# Fitting a minibinder to a DUF4440 protein

How can a small helical protein satisfy a surface that is both greasy and charged? This site, on a DUF4440 domain-containing protein from Pseudomonadota, sets phenylalanine, methionine and leucine among arginines, glutamates and exposed backbone groups. A binder has to cover the hydrocarbon while replacing the hydrogen bonds that polar groups give up when water leaves.

The target sequence is MESDRDKDVQAIRSLVARQFNSISWREGETPDWAAFERDFLPDAALYASARPLRSQTTGQFIERMSGLVGKTLHSFEETVLGSRIHVFGNVAVAVIACENVENGMETNRNVEMMLLVKDEGVWRIAAQAWDRQDAANPVTSQVWEPEGRSP

The starting binder, 72 residues long, is MLSLEELFDLIRELAEQSGDDEAFQARYKRLKAMGSPRLDRYLDKVEEVRGTGGLSPRVMLQAVKDLAEEDE

In silico complex, binder last:
């Protein structure tokens, strides 16, 4: 019998899968922006890897990505490599390692971090931040494998 | 006056620094200081794409090339 925490973890895993599927598209297709936006709180903030830091709304992110769809960026596939989810009651964090393929050619990896809240039985993203892998911060299985048990 | 090829070379070099924030900002400022309106428009496009996040230097450069093609 699945515990309430296990159900919450599974709900968040499903949310994560939905999110990355919604922004993946093949040539001739467009992202499912309605599905993407549905899992966010209305005032959720996105923090991209670029500095100086600027927060984005989901609408701003959608607008910027839409400007690239079908021209500059004719396909984009984001795959979850693994995730770690920590739930405490009605709040959670998710650390997600993913791999992106741009135009079937350029491959990149990044780590996405989500702050999630459960309200009225539904998990939604309150904030999300990400950064790209580099020599000092490679994306490895350690990102999603459990660290040691409690101190 | 810079040729289109020269402009794309400058943009490529900038985009390749997108992962090093300090180097990117320094080069961005130097290029802005040249005062070229066409270069400025391309620089704005690079910053827009970079600010969205997670996109490669190759996509940044291609966005500029697509913008330049629309102007032709």
């Amino acid at each position: 019998m699945e515990s309430d925490r296990d159900k919450d973890v599974q709900a968040i895993r499903s949310l994560v899968a939905r999110q990355f599927n919604s922004i993946s598209w093949r040539e001739g297709e467009t992202p499912d922006w309605a599905a993407f936006e549905r899992d966010f709180l209305p005032d959720a903030a996105l923090y991209a890897s670029a500095r100086p830091l600027r927060s984005q709304t989901t609408g701003q992110f959608i607008e910027r990505m839409s400007g690239l769809v079908g021209k500059t960026l004719h396909s984009f596939e984001e795959t979850v490599l693994g995730s770690r989810i920590h739930v405490f009651g009605n709040v959670a964090v998710a650390v997600i390692a993913c791999e992106n393929v741009e135009n079937g050619m350029e491959t990149n990896r990044n780590v996405e971090m989500m702050l999630l809240v459960k309200d009225e039985g539904v998990w939604r993203i309150a904030a999300q931040a990400w950064d790209r892998q580099d020599a000092a911060n490679p994306v490895t299985s350690q990102v999603w494998e459990p660290e040691g048990r409690s101190p | 006056m810079l040729s289109l090829e020269e402009l794309f070379d400058l943009i490529r070099e900038l985009a390749e620094q997108s992962g090093d924030d300090e180097a990117f900002q320094a080069r961005y400022k130097r290029l802005k200081a040249m005062g070229s309106p066409r270069l400025d428009r391309y620089l704005d496009k690079v910053e827009e794409v970079r600010g969205t996040g997670g996109l490669s230097p190759r996509v940044m450069l291609q966005a500029v090339k697509d913008l330049a093609e629309e102007d032709e």

Every structure and outcome here is computed, with no assay behind it. Each round makes substitutions in the incumbent, the best binder so far.

## Round 1

Imagine the starting binder with G19H+G51Y+T52L+G54T. How would its affinity compare? It is predicted to be higher.

Side chains replace three glycines. Binder His19 hydrogen-bonds to target Arg132, and binder Thr54 to target Asn100. In the third helix, binder Tyr51 covers target Ala50, Pro52 and Arg54 and donates a hydrogen bond to the Pro52 backbone. Binder Leu52 loses threonine's backbone bond to target Gln56 but offers a fully nonpolar side chain to target Phe61, Arg64 and Met65. Filling empty space probably helps, though no substitution can be credited alone. All four carry forward in the new incumbent.

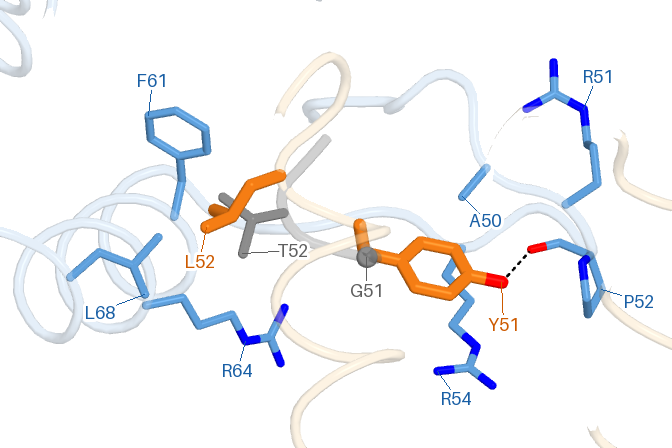
T52L and G51Y near target Ala50, Pro52, Phe61 and Arg64, with old side chains gray, new ones orange and target residues blue. Each close-up shows one of several predicted models, with close polar atoms joined by dashes; the description keeps to bonds found in a majority of the models.

## Round 2

Does H19L+D21Q+E48D+Y51W strengthen, weaken or preserve binding? It weakens it greatly, by the computed estimate.

Binder Trp51 lacks tyrosine's hydroxyl and loses touch with target Pro52. Binder Leu19 cannot hydrogen-bond to target Arg132, and binder Gln21 trades the backbone of target Arg51 for that of Ser49. These losses seem to outweigh a new salt bridge from binder Asp48 to target Arg64. The incumbent stays.

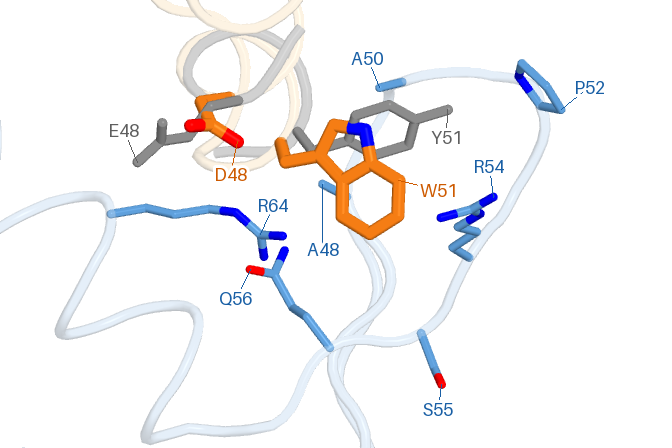
Y51W and E48D near target Ala50, Pro52, Arg54 and Arg64.

## Round 3

Is E48Q+Y51F+L52M+G53Q better, worse or the same? It is predicted to be far worse.

Binder Phe51 keeps the ring, but without the hydroxyl it too loses target Pro52. Binder Met52 leaves target Phe61 and reaches Leu68, while binder Gln48 still touches target Arg64. Binder Gln53 gains hydrogen bonds to target Glu78, Asn110 and Glu112 but loses glycine's backbone bond to target Ser49. New polar contacts may do little more than repay the cost of displacing water.

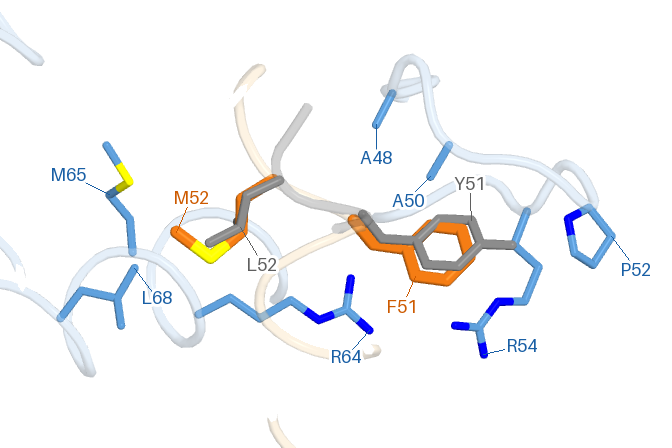
L52M and Y51F near target Ala50, Pro52, Arg64 and Met65.

## Round 4

Does D21I+E47S+T54S+R58V help or hurt? It hurts predicted binding.

Binder Ser47 and Val58 give up salt bridges to target Arg54 and Glu106, respectively. Binder Ile21 cannot hydrogen-bond to the target Arg51 backbone, and binder Ser54, a methyl group smaller than threonine, loses target Asn100 and Arg132 while bonding to Asn110. Any of these could contribute.

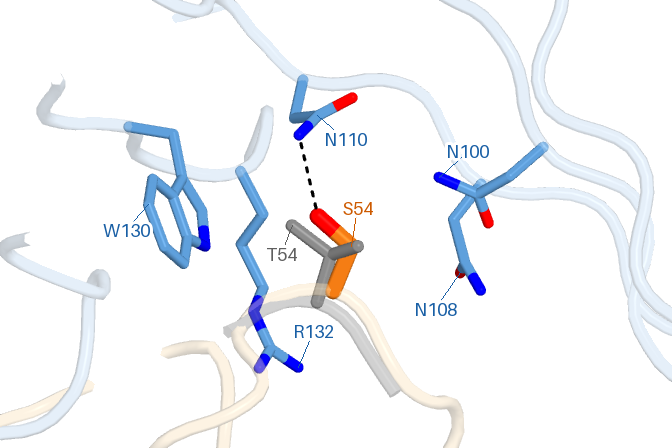
T54S near target Asn100, Asn108, Asn110 and Arg132.

## Round 5

Would L52F+S56N+R58Y+Q62Y outcompete the incumbent? No, it is expected to lose badly.

The complex cannot be modelled with confidence, so there are no new contacts to read. The replaced residues meet target Phe61, Glu102, Glu106 and Thr72 in the incumbent. Crowding by three added aromatic rings is possible, but only a guess.

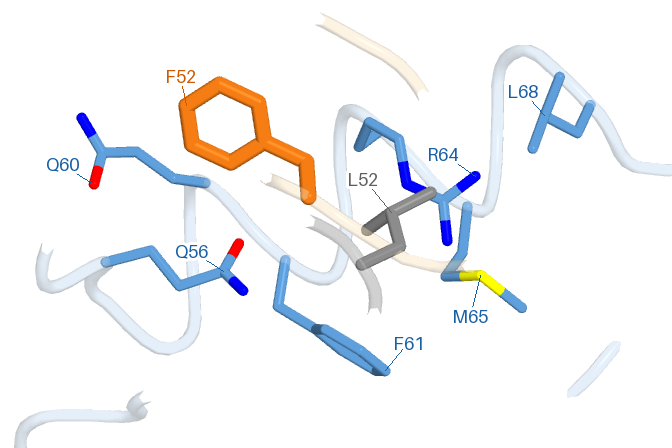
L52F near target Phe61, Arg64, Met65 and Leu68.

## Round 6

Suppose the binder carries G53R+R58N+A63G. How would its affinity compare? The prediction leaves it roughly unchanged.

Binder Arg53 loses the backbone bond to target Ser49, but its long chain lies against target Ile23, Phe61 and Phe76 and ends in salt bridges to Glu78 and Glu112. Binder Asn58 meets target Glu106 with a hydrogen bond in place of a salt bridge, and binder Gly63 only grazes the target. Gains and losses may cancel, and the incumbent stays.

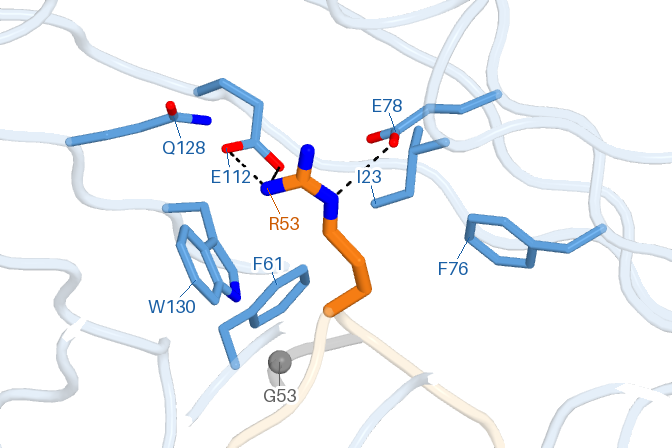
G53R near target Phe61, Phe76, Glu78 and Glu112.

## Round 7

What is the best estimate for L55K+S56K+R58H: stronger, weaker or preserved binding? Much weaker, by this estimate.

In the binder's loop, Lys55 abandons leucine's contact with target Phe76 and sits beside target Arg132, a like charge. Binder Lys56 forms salt bridges to target Glu102 and Glu106, and binder His58 hydrogen-bonds to the latter. Yet the more distant binder Asp21 and Tyr51 lose contacts, suggesting that the long lysines disturb the overall fit.

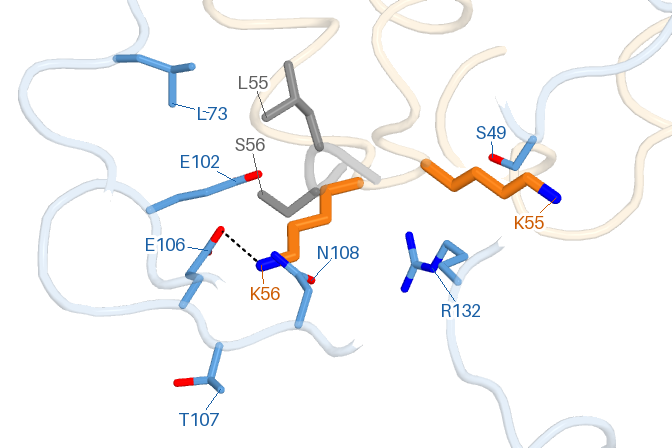
S56K and L55K near target Glu102, Glu106 and Arg132.

## Round 8

Is V49L+L52A+R58I+E69Q better, worse or the same? About the same, in the prediction.

Binder Ala52 hardly reaches the patch that leucine covers. Binder Leu49 keeps valine's contact with target Leu68, and binder Leu55 now joins it, perhaps compensating. Binder Ile58 rests against target Glu106 without a salt bridge, and binder Gln69 stays clear of the target. Neither the binder's Leu52 nor its Arg58 appears indispensable, but the incumbent is kept.

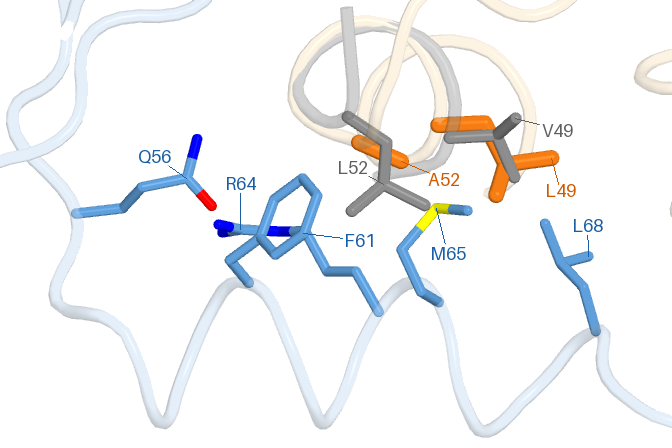
L52A and V49L near target Phe61, Met65 and Leu68.

## Round 9

Would E47K+Y51T+A63S help or hurt? The computation says it hurts.

Binder Lys47 reverses the charge that pairs with target Arg54, and the salt bridge disappears. Binder Thr51 keeps its backbone bond to target Gln56 but no longer covers Ala50, Pro52 or Arg54. Binder Ser63 remains marginal, so the first two substitutions are the likelier causes.

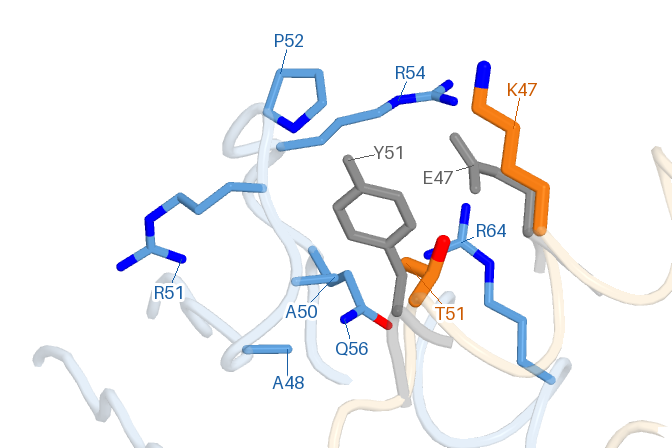
Y51T and E47K near target Ala50, Pro52, Arg54 and Gln56.

## Round 10

Could H19Q+L52D+A63L outcompete the incumbent? No, it is predicted to lose.

Binder Asp52 forms a salt bridge to target Arg64 and backbone bonds to Ser49 and Trp130, but leaves Phe61 and Met65. A carboxylate is probably costly beside these greasy side chains. Binder Gln19 bonds to target Arg132 through its backbone instead, and binder Leu63 adds little contact.

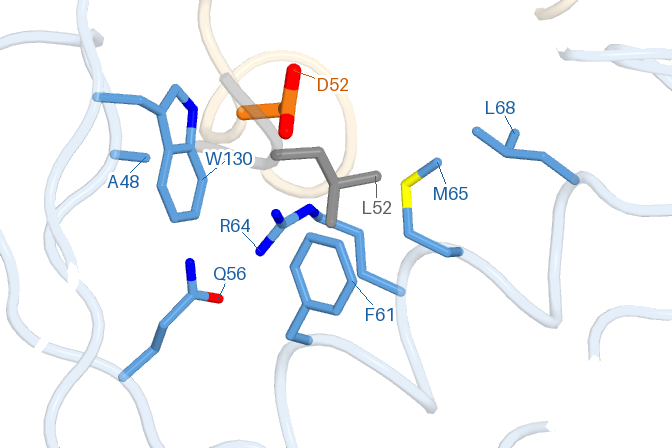
L52D near target Phe61, Arg64, Met65 and Trp130.

## Round 11

Picture a version with R50F+L52K+Q62K+D66I. Where would its affinity fall? Far below the incumbent's, by prediction.

No reliable bound arrangement emerges, so contacts cannot explain the result. In the incumbent, binder Arg50 hydrogen-bonds to the target Arg51 backbone and binder Asp66 to target Thr72, which binder Gln62 also touches. Phenylalanine and isoleucine side chains cannot make such bonds, and binder Lys52 brings charge to a position facing a largely nonpolar patch.

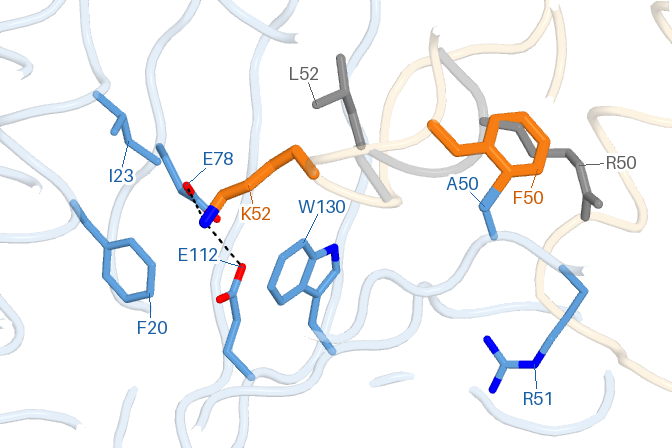
L52K and R50F, drawn with target Phe20, Ile23, Ala50, Arg51 and Trp130.

## Round 12

Should F8L+E48D+V59T strengthen, weaken or preserve binding? It strengthens it, by the computed estimate.

Binder Thr59 resembles valine in shape, but its hydroxyl hydrogen-bonds to target Glu102, and it also touches Leu73. Binder Leu55 gains contact with both. Binder Asp48, shorter than glutamate, forms a salt bridge with target Arg64, as it does amid the losses of round 2. Binder residue 8 lies outside the interface before and after. The polar pairings plausibly explain the gain, though neither is tested alone. All three substitutions enter the new incumbent.

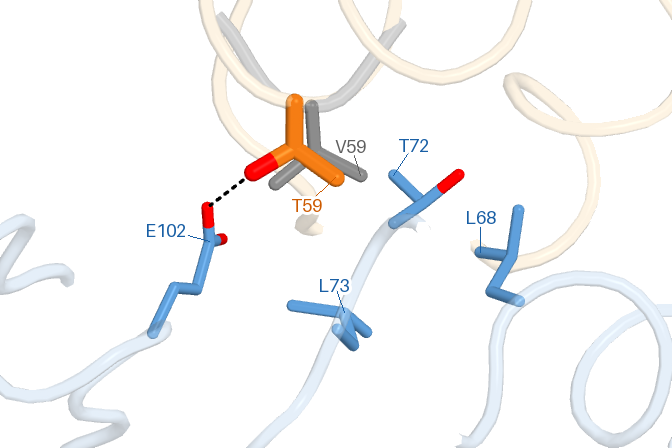
V59T near target Leu68, Thr72, Leu73 and Glu102.

## Round 13

Is H19Q+S56N+D66E better, worse or the same for binding? Worse, according to the prediction.

Binder Gln19 loses histidine's hydrogen bond to target Arg132, although binder Asn56 gains one there and still bonds to target Glu102. Binder Glu66 preserves aspartate's bonds to target Thr72. With so much retained, the contacts do not clearly explain the decline.

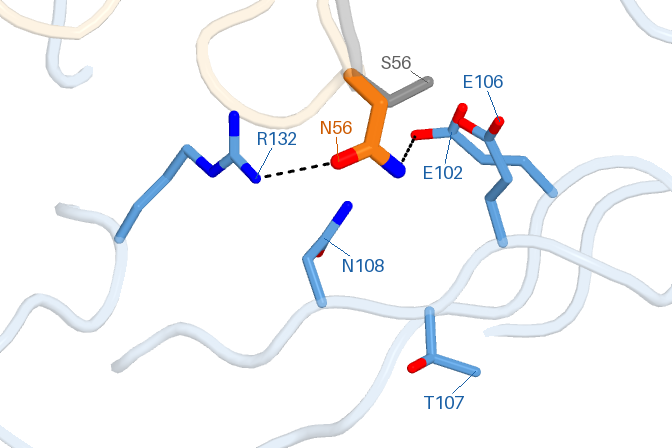
S56N near target Glu102, Glu106 and Arg132.

## Round 14

Does K45Q+G53S+T54S+L55M help or hurt? Modelled binding suffers.

Binder Ser53 and Ser54 both hydrogen-bond to target Asn110, while the backbone bond from binder residue 53 to target Ser49 disappears. Binder Met55 keeps leucine's partners and adds target Met65, and binder Gln45 stays peripheral. The contacts give no clear cause, though the loop may sit less comfortably.

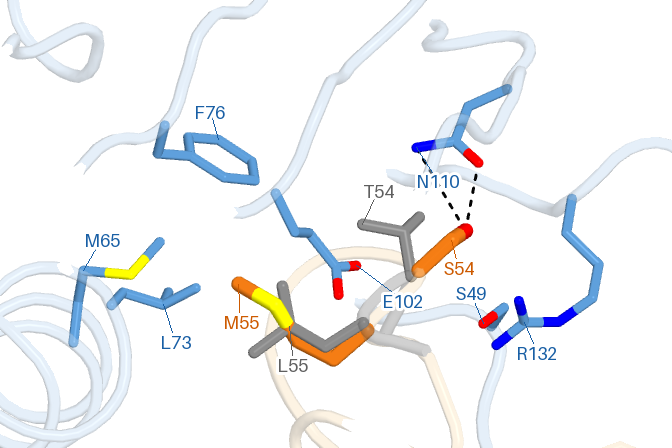
T54S and L55M near target Leu73, Phe76, Asn110 and Arg132.

## Round 15

Would R50F+Y51E+T54S+D66F beat the incumbent to the target? No, it is expected to lose by a wide margin.

Binder Phe50 and Phe66 forfeit hydrogen bonds to target Arg51 and Thr72, respectively. Binder Glu51 pairs with target Arg54 but loses Ala50 and Pro52, while binder Ser54 bonds to target Asn110 and Trp130. Contacts also rearrange from binder Ala15 to Gln25, suggesting that the binder shifts when these anchors go.

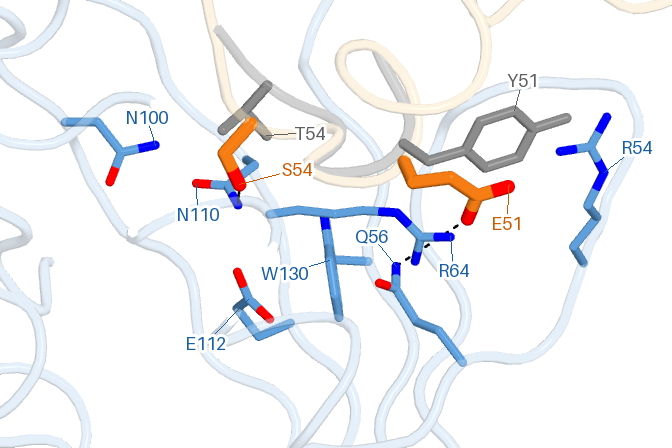
Y51E and T54S near target Arg54, Gln56, Asn110 and Trp130.

## Round 16

Imagine changing only H19E+L52D+E70Q. How would affinity compare? It is predicted to be far lower.

Binder Glu19 gains a salt bridge to target Arg132, while binder Gln70 loses one to target Lys71. Binder Asp52 again leaves the nonpolar patch, this time without pairing with target Arg64, and neighbouring binder Tyr51 loses its bonds to target Pro52 and Gln56. As in round 10, the charge seems to unsettle this end of the helix.

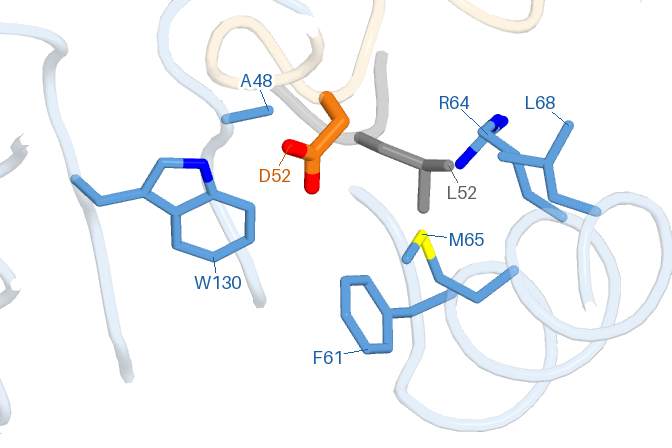
L52D near target Phe61, Arg64, Met65 and Leu68.

## Round 17

Is binding strengthened, weakened or preserved by Y51Q+G53T+A63Q? Greatly weakened, by this estimate.

Binder Gln51 loses the tyrosine's contacts with target Ala50, Pro52 and Arg54. Binder Thr53 loses the bond to target Ser49 and merely brushes Trp130. Binder Gln63 reaches target Leu68 and hydrogen-bonds to Thr72, apparently too little to compensate.

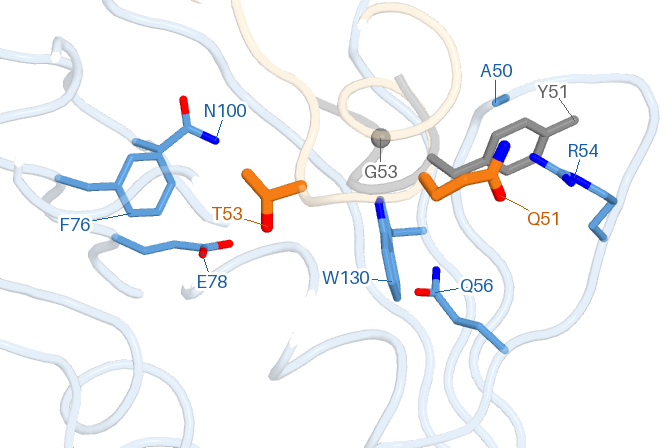
Y51Q and G53T near target Ala50, Arg54, Phe76 and Trp130.

## What the target wants

The best design is that of round 12, combining G19H+G51Y+T52L+G54T with F8L+E48D+V59T. Its interface is confidently modelled, and it is predicted to bind far better than the start.

Its sequence is MLSLEELLDLIRELAEQSHDDEAFQARYKRLKAMGSPRLDRYLDKVEDVRYLGTLSPRTMLQAVKDLAEEDE

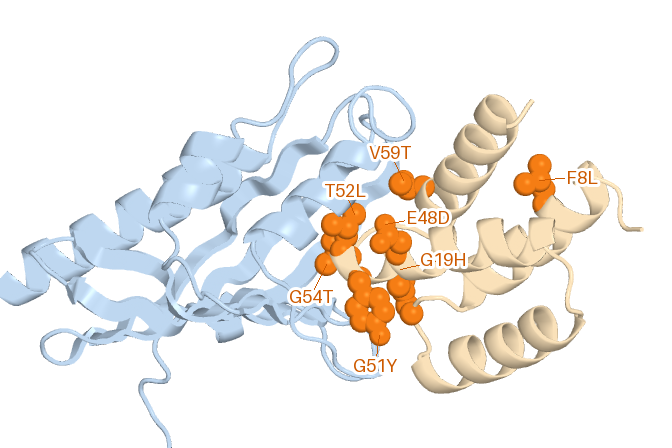
The final complex, with the target pale blue, the binder pale orange and side chains that differ from the start as orange spheres.

The predictions favor an interface centred on the binder's third helix and the following loop, although substitutions always come in groups, so each preference is an inference. Binder position 51 favors tyrosine, with its ring against target Ala50 and Arg54 and its hydroxyl at the Pro52 backbone; every variant replacing it loses. Position 52 suits leucine against target Phe61 and Met65. Alanine can be tolerated there, but variants with a charged or longer side chain fare poorly. The loop does best with Gly53, Thr54, Leu55 and Ser56, though arginine is also accommodated at 53.

Around this centre, the predictions favor well-placed polar partners: binder His19 for target Arg132, binder Glu47 and Asp48 for target Arg54 and Arg64, binder Thr59 for target Glu102, and binder Glu70 for target Lys71. They also favor keeping the hydrogen bonds from binder Asp21 and Arg50 to target Arg51, and from binder Asp66 to target Thr72. Binder position 58 is more forgiving. What they discourage is trading these bonds for nonpolar bulk, or chasing a new salt bridge at the expense of a snug hydrophobic fit.